# Redesigning a minibinder for an oyster gelsolin-like protein

A cysteine on the edge of a β-sheet marks this site on gelsolin-like protein 2 from Saccostrea cucullata, whose sequence here may be a single domain.

Target: MNSLPGILLNAAVVYTRDHEFYHALTEDDVPDEAENMKPKDLTVELFRLSDASGNLTFKVEKSGSVSTSDLDSKDVFIVDTKKDVFVWIGLETSVAERKNAITYAHKYLQKTDHPLLSVTCLSEGKHDRQIRMALSA

Starting binder, 70 residues: GIEKVYKKNSEKYSIYIYEYPDDEDDDLKKIIVIIEEKDGDFVILRYKVDEDDLDEILEQLKSFAEEILD

The two are predicted to dock like this:
């Protein structure tokens, strides 16, 4: 992708005939990009974004069998189920962790075969059912 | 409806951010970020966000847009 920012390097779909589309966007009018980006590896991955060490670190916490009990209040977590991507924000997270959550999610997704999957951002204690259901599937 | 909450251009790119309610969950908002090369291709990024976090996430997306336009 010579013509787009590097963060979009692995983007699979480019819209040229949709210029008028974004002026009157509704959910029903937005094409579903997920159909064109089916990942080959369906392993669920959990990442921890933390500044507990004094600097932000972003690390794989768990792969495979991930549950909501693996999330704790102190940090931000990214959960990639290969169908949904979640950013989960713990109640005791630092300002640095919260301010960088989306940036780290994008940096991660750029390196995958599914960079345009929708990202769902949830705070601890709200909509926990959504992430629990996604992990149970 | 859809609300445009950000529009900014540089010589190479135009970036738009739209916010609208989720049809299935009143406590969630949807965000669409459109990154368009001038007279060319564009990409659409999609987010669902807890309404309580909406302002903080929009600030992050606007900061992300500023980095791209810079």
């Amino acid at each position: 992708m010579n013509s787009l920012p590097g963060i979009l390097l692995n983007a699979a779909v480019v819209y040229t005939r949709d210029h008028e589309f974004y002026h009157a966007l509704t959910e029903d009018d937005v094409p579903d990009e997920a159909e064109n980006m089916k990942p080959k590896d369906l392993t669920v991955e959990l990442f921890r974004l933390s500044d507990a060490s004094g600097n932000l670190t972003f690390k794989v916490e768990k792969s495979g069998s991930v549950s909501t009990s693996d999330l704790d209040s102190k940090d931000v977590f990214i959960v990639d189920t290969k169908k949904d991507v979640f950013v989960w924000i713990g109640l005791e997270t630092s300002v640095a962790e919260r301010k960088n959550a989306i940036t780290y999610a994008h940096k991660y997704l750029q390196k995958t075969d599914h960079p345009l999957l929708s990202v769902t951002c949830l705070s601890e204690g709200k909509h926990d059912r959504q992430i629990r259901m996604a992990l149970s599937a | 409806g859809i609300e445009k909450v950000y529009k900014k251009n540089s010589e190479k790119y135009s970036i738009y951010i739209y916010e609208y309610p989720d049809d299935e969950d009143d406590d969630l908002k949807k965000i669409i970020v459109i990154i368009e090369e001038k007279d060319g291709d564009f990409v659409i990024l999609r987010y669902k966000v807890d309404e309580d976090d909406l302002d903080e996430i929009l600030e992050q997306l606007k900061s992300f847009a500023e980095e791209i336009l810079d």

The binder lays its fourth strand along the target's V119 and C121, backbone to backbone, and sets its helix against the target helix carrying I102. Every structure here is a model, and the effects on binding are computed from those models rather than measured. Each candidate makes substitutions in the reference, the best binder so far, and is compared with it.

## 1. R46K

R46K leaves predicted affinity about level and is not kept. On the fourth strand, lysine preserves arginine's hydrogen bonds to the backbone of target P31 and V119, and trades a salt bridge with E33 for one with D32. Either cation seems to suit this acidic patch.

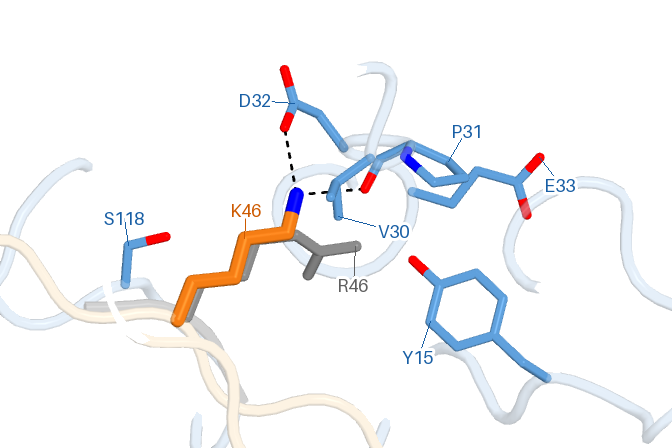
R46K near target P31, D32 and E33, with the old side chain gray, the new one orange and target residues blue. Each close-up shows one of several predicted models, with close polar atoms joined by dashes; a bond that most other predictions lack is treated as absent in the text.

## 2. I68M

With I68M, the candidate ranks alongside the reference, which stays. Isoleucine at the end of the binder helix touches target P5, whereas methionine finds no lasting partner, suggesting that this contact contributes little.

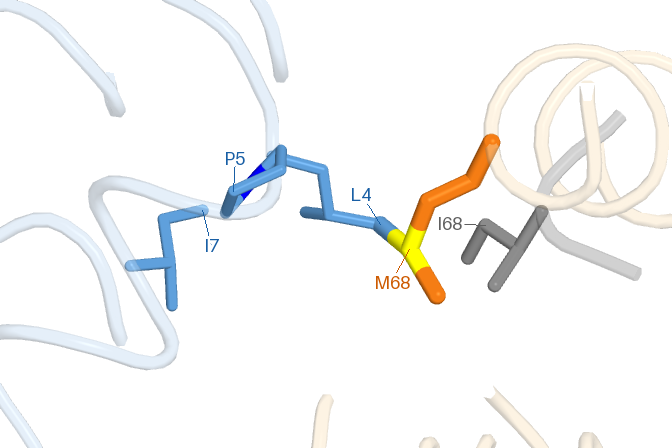
I68M with target L4, P5 and I7.

## 3. Y47W + I68V

Y47W + I68V makes little difference to predicted affinity and is dropped. Tryptophan retains tyrosine's contacts with target H106 and V119 and also reaches V87, I102 and C121, while V68 adds I7. Losses elsewhere, including binder K30's salt bridge to target E27, may offset the extra packing.

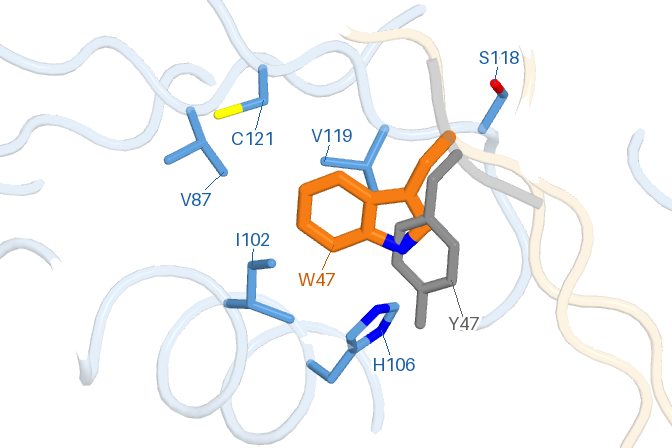
Y47W among target V87, I102, H106, V119 and C121.

## 4. E56I

Predicted affinity rises with E56I, which becomes the reference. The helix gives up a salt bridge to target R98, and isoleucine only grazes that residue. Meanwhile binder F42 and I44 gain contact with target F21. An exposed ion pair can be worth little in water, so the binder may simply seat better without it, though the local contacts do not explain the gain.

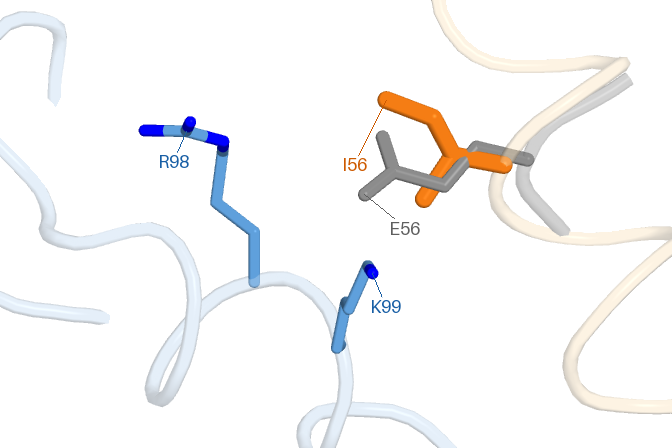
E56I beside target R98 and K99.

## 5. Y20M

Y20M ranks level with the reference and is set aside. Tyrosine on the second strand only brushes target V30, and methionine makes no persistent contact, so there is apparently little to lose.

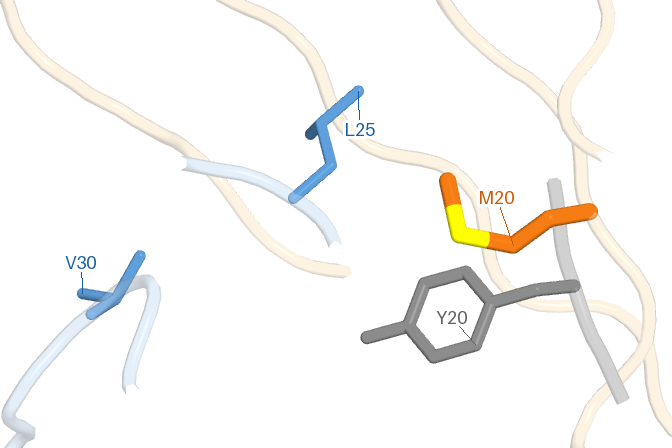
Y20M near target L25 and V30.

## 6. L45W + D53S

L45W + D53S is predicted to destabilize the complex and is discarded. Leucine on the fourth strand sits lightly against target H106 and L116, while tryptophan engages L4, I7 and H106. In the helix, serine keeps aspartate's hydrogen bond to target S123. Binder I32, E36 and F42 lose contacts, perhaps because the indole shifts the sheet, but either substitution could be responsible.

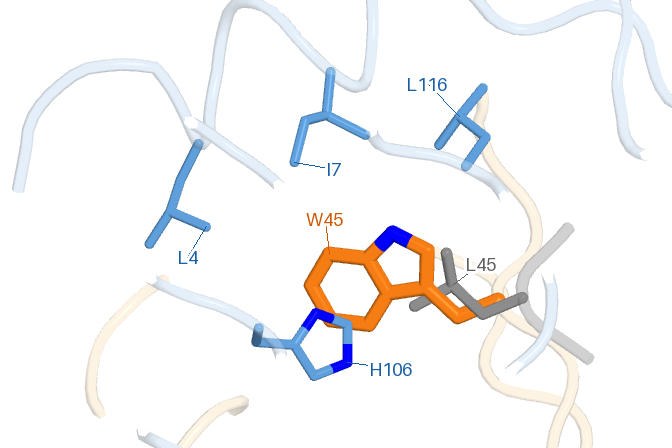
L45W with target L4, I7, H106 and L116.

## 7. I44V

Predicted affinity holds steady with I44V, so the reference stands. Valine keeps isoleucine's contact with target F21 and adds Y15 and V30, while binder I32 loses V30. Either branched side chain appears adequate for this hydrophobic patch.

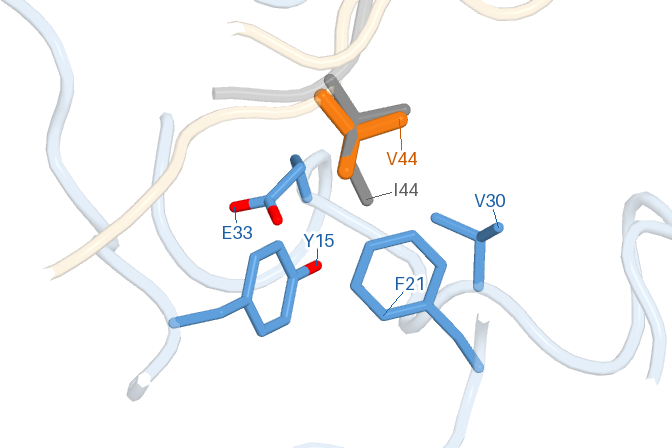
I44V among target Y15, F21 and V30.

## 8. F64Y

F64Y is predicted to leave binding much as it was and is not adopted. The helix still presents an aromatic ring to target I7, and tyrosine also reaches H106. The hydroxyl seems tolerated without being useful.

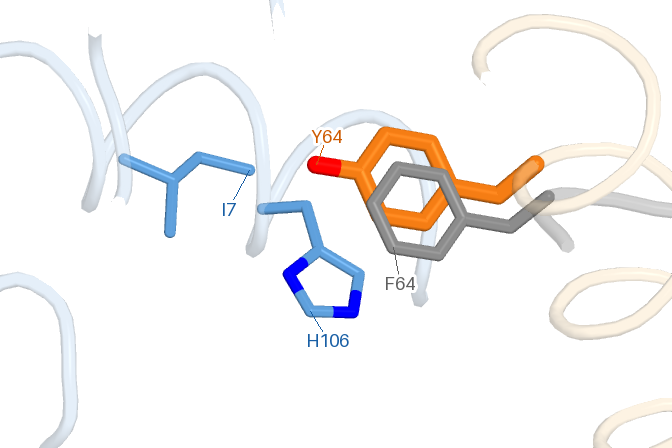
F64Y beside target I7 and H106.

## 9. L28M + R46H

For L28M + R46H, the ranking hardly moves and the reference is unchanged. Methionine on the third strand adds target L122 to leucine's contact with H127. Histidine retains S118 and the backbone pairing with V119, but loses the P31 hydrogen bond and arginine's current salt bridge, to D32. The charge may be dispensable, unless M28 compensates.

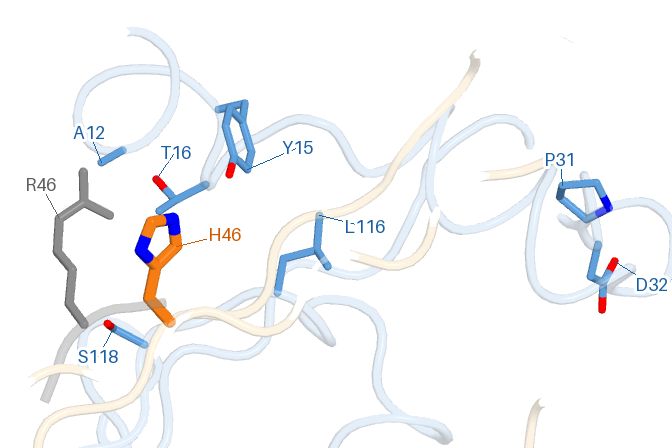
R46H with target P31, D32, L116 and S118.

## 10. D41V + F64S

Predicted affinity falls sharply with D41V + F64S, and neither is kept. Position 41, early in the fourth strand, moves from target Y15 to V14. Serine at 64 abandons I7, and binder F42 and V43 lose target F21 and L116. Since tyrosine is tolerated at 64, removing the ring is a plausible cause, although D41V cannot be excluded.

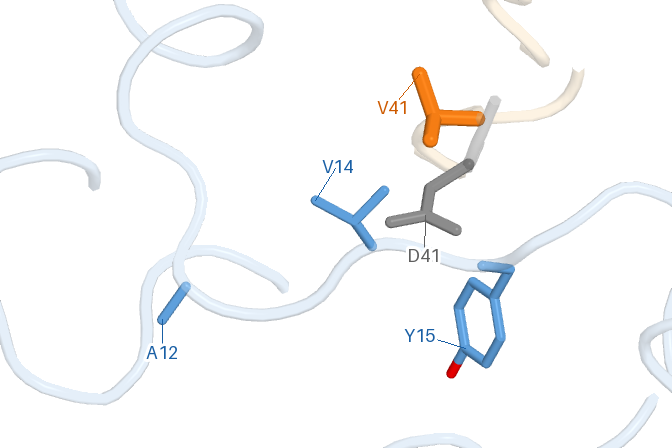
D41V near target A12, V14 and Y15.

## 11. R46V + K48Q

R46V + K48Q ranks far worse and is rejected. The strand pairing survives, and glutamine at 48 adds hydrogen bonds to target T120 and Q130. Valine, however, loses arginine's contacts with P31, D32 and E33. Histidine loses those too with no overall penalty, so lost charge alone is an unconvincing explanation. A short, branched side chain may fit poorly here, or Q48 may carry its own cost.

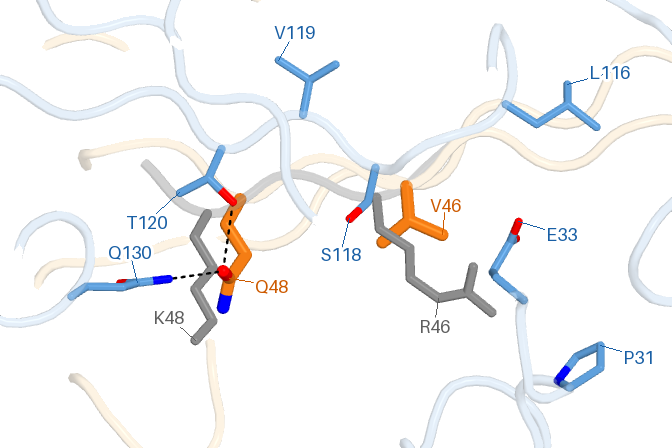
R46V + K48Q with target P31, E33, V119, T120 and Q130.

## 12. K48L + V49I

K48L + V49I is predicted to boost binding, and both carry forward. Leucine keeps lysine's backbone bonds to target V119 and C121 and its contact with T120, while isoleucine replaces valine against C121. With the same partners as before, the benefit may come from burying more nonpolar surface or removing a charge from the strand junction. The two substitutions cannot be separated.

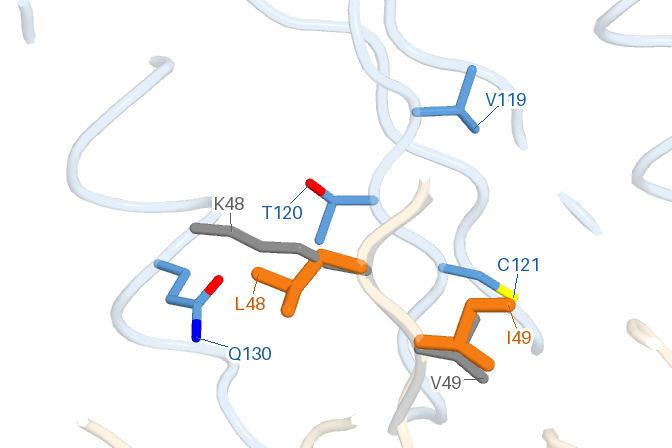
K48L + V49I along target V119, T120 and C121.

## 13. Y47H

Predicted affinity is higher with Y47H, which joins the reference. Histidine keeps tyrosine's hydrogen bond to target H106 and its packing against I102 and H106, but lets go of V119. Given that tryptophan brings no gain alongside I68V, a compact polar ring may fit best, though the contacts alone do not show why.

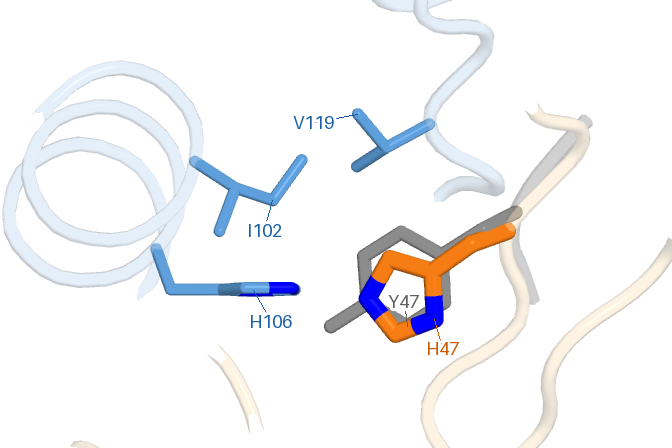
Y47H beside target I102, H106 and V119.

## 14. K30R

K30R has no appreciable effect on predicted affinity and is passed over. Lysine on the third strand now only skims target D28, and arginine settles on no partner, consistent with a peripheral position.

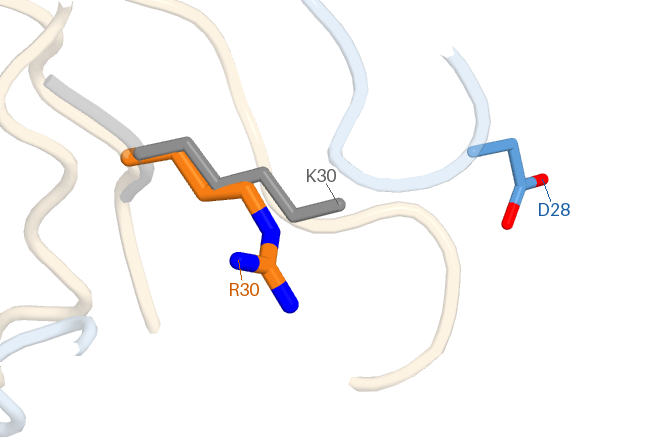
K30R near target D28.

## 15. D23Y + A65F

The D23Y + A65F candidate ranks about even and does not replace the reference. Tyrosine removes a loop charge close to the similarly charged target D28 but makes no stable contact. In the helix, phenylalanine reaches target H106, which alanine does not, while binder L45 loses it. One contact may merely replace another.

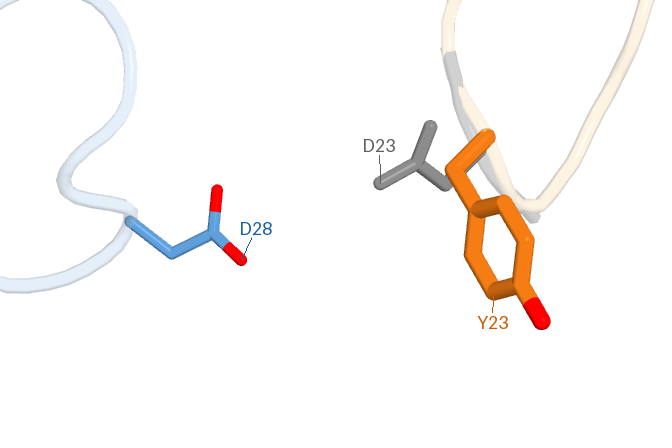
D23Y near target D28.

## 16. Y20K + L48A

Predicted affinity is essentially unchanged by Y20K + L48A, and the reference remains. Tyrosine's contact with target D28 gives way to lysine's glancing approach to E27 and D28. Alanine preserves the backbone bonds to V119 and C121 and still touches T120, suggesting that leucine's bulk is not essential.

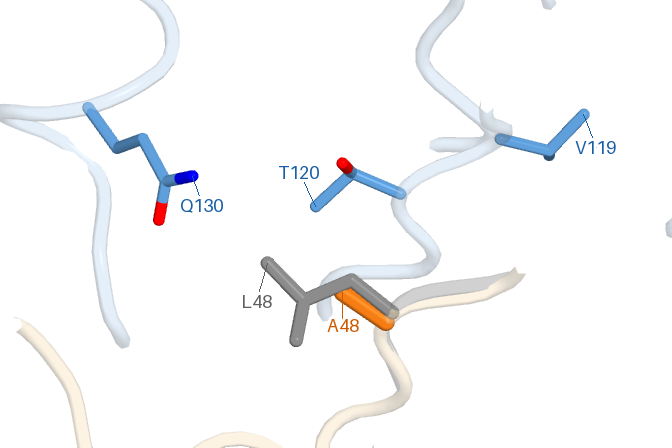
L48A with target V119, T120 and Q130.

## What this target wants

The best design, candidate 13, carries Y47H + K48L + V49I + E56I. It ranks far better than the start, with a confidently modelled interface.

Final binder: GIEKVYKKNSEKYSIYIYEYPDDEDDDLKKIIVIIEEKDGDFVILRHLIDEDDLDIILEQLKSFAEEILD

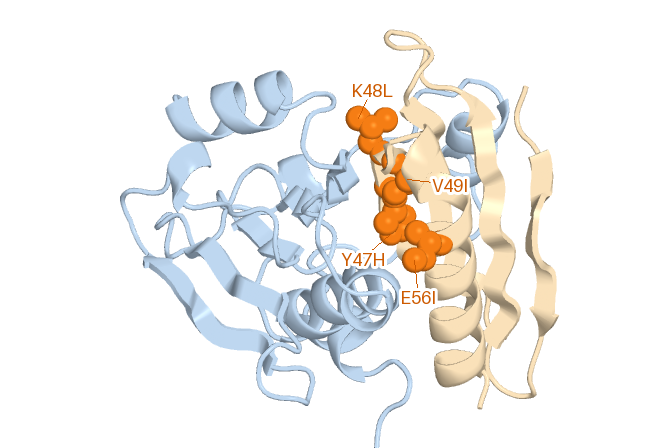
The final complex, with the target pale blue, the binder pale orange and side chains that differ from the start as orange spheres.

The predictions favor an intact strand pairing, with binder positions 46, 48 and 50 bonded to the backbone of target V119 and C121. They favor histidine at 47 against target H106, and a nonpolar pair at 48 and 49, where 48 can apparently be small. Arginine or lysine suits 46, as does histidine in the company of L28M.

On the binder helix, they prefer isoleucine to glutamate at 56 and accept phenylalanine or tyrosine at 64, against target I7. Binder I57, Q60 and L61 surround target I102, though no substitution tests them. On the sheet, isoleucine or valine serves at 44, while positions 20, 30 and 68 appear permissive.

The combinations to avoid are D41V + F64S, R46V + K48Q and, less severely, L45W + D53S. Extra bulk or new hydrogen bonds do not by themselves raise predicted affinity, which responds best to modest changes along the paired strand and the neighboring helix.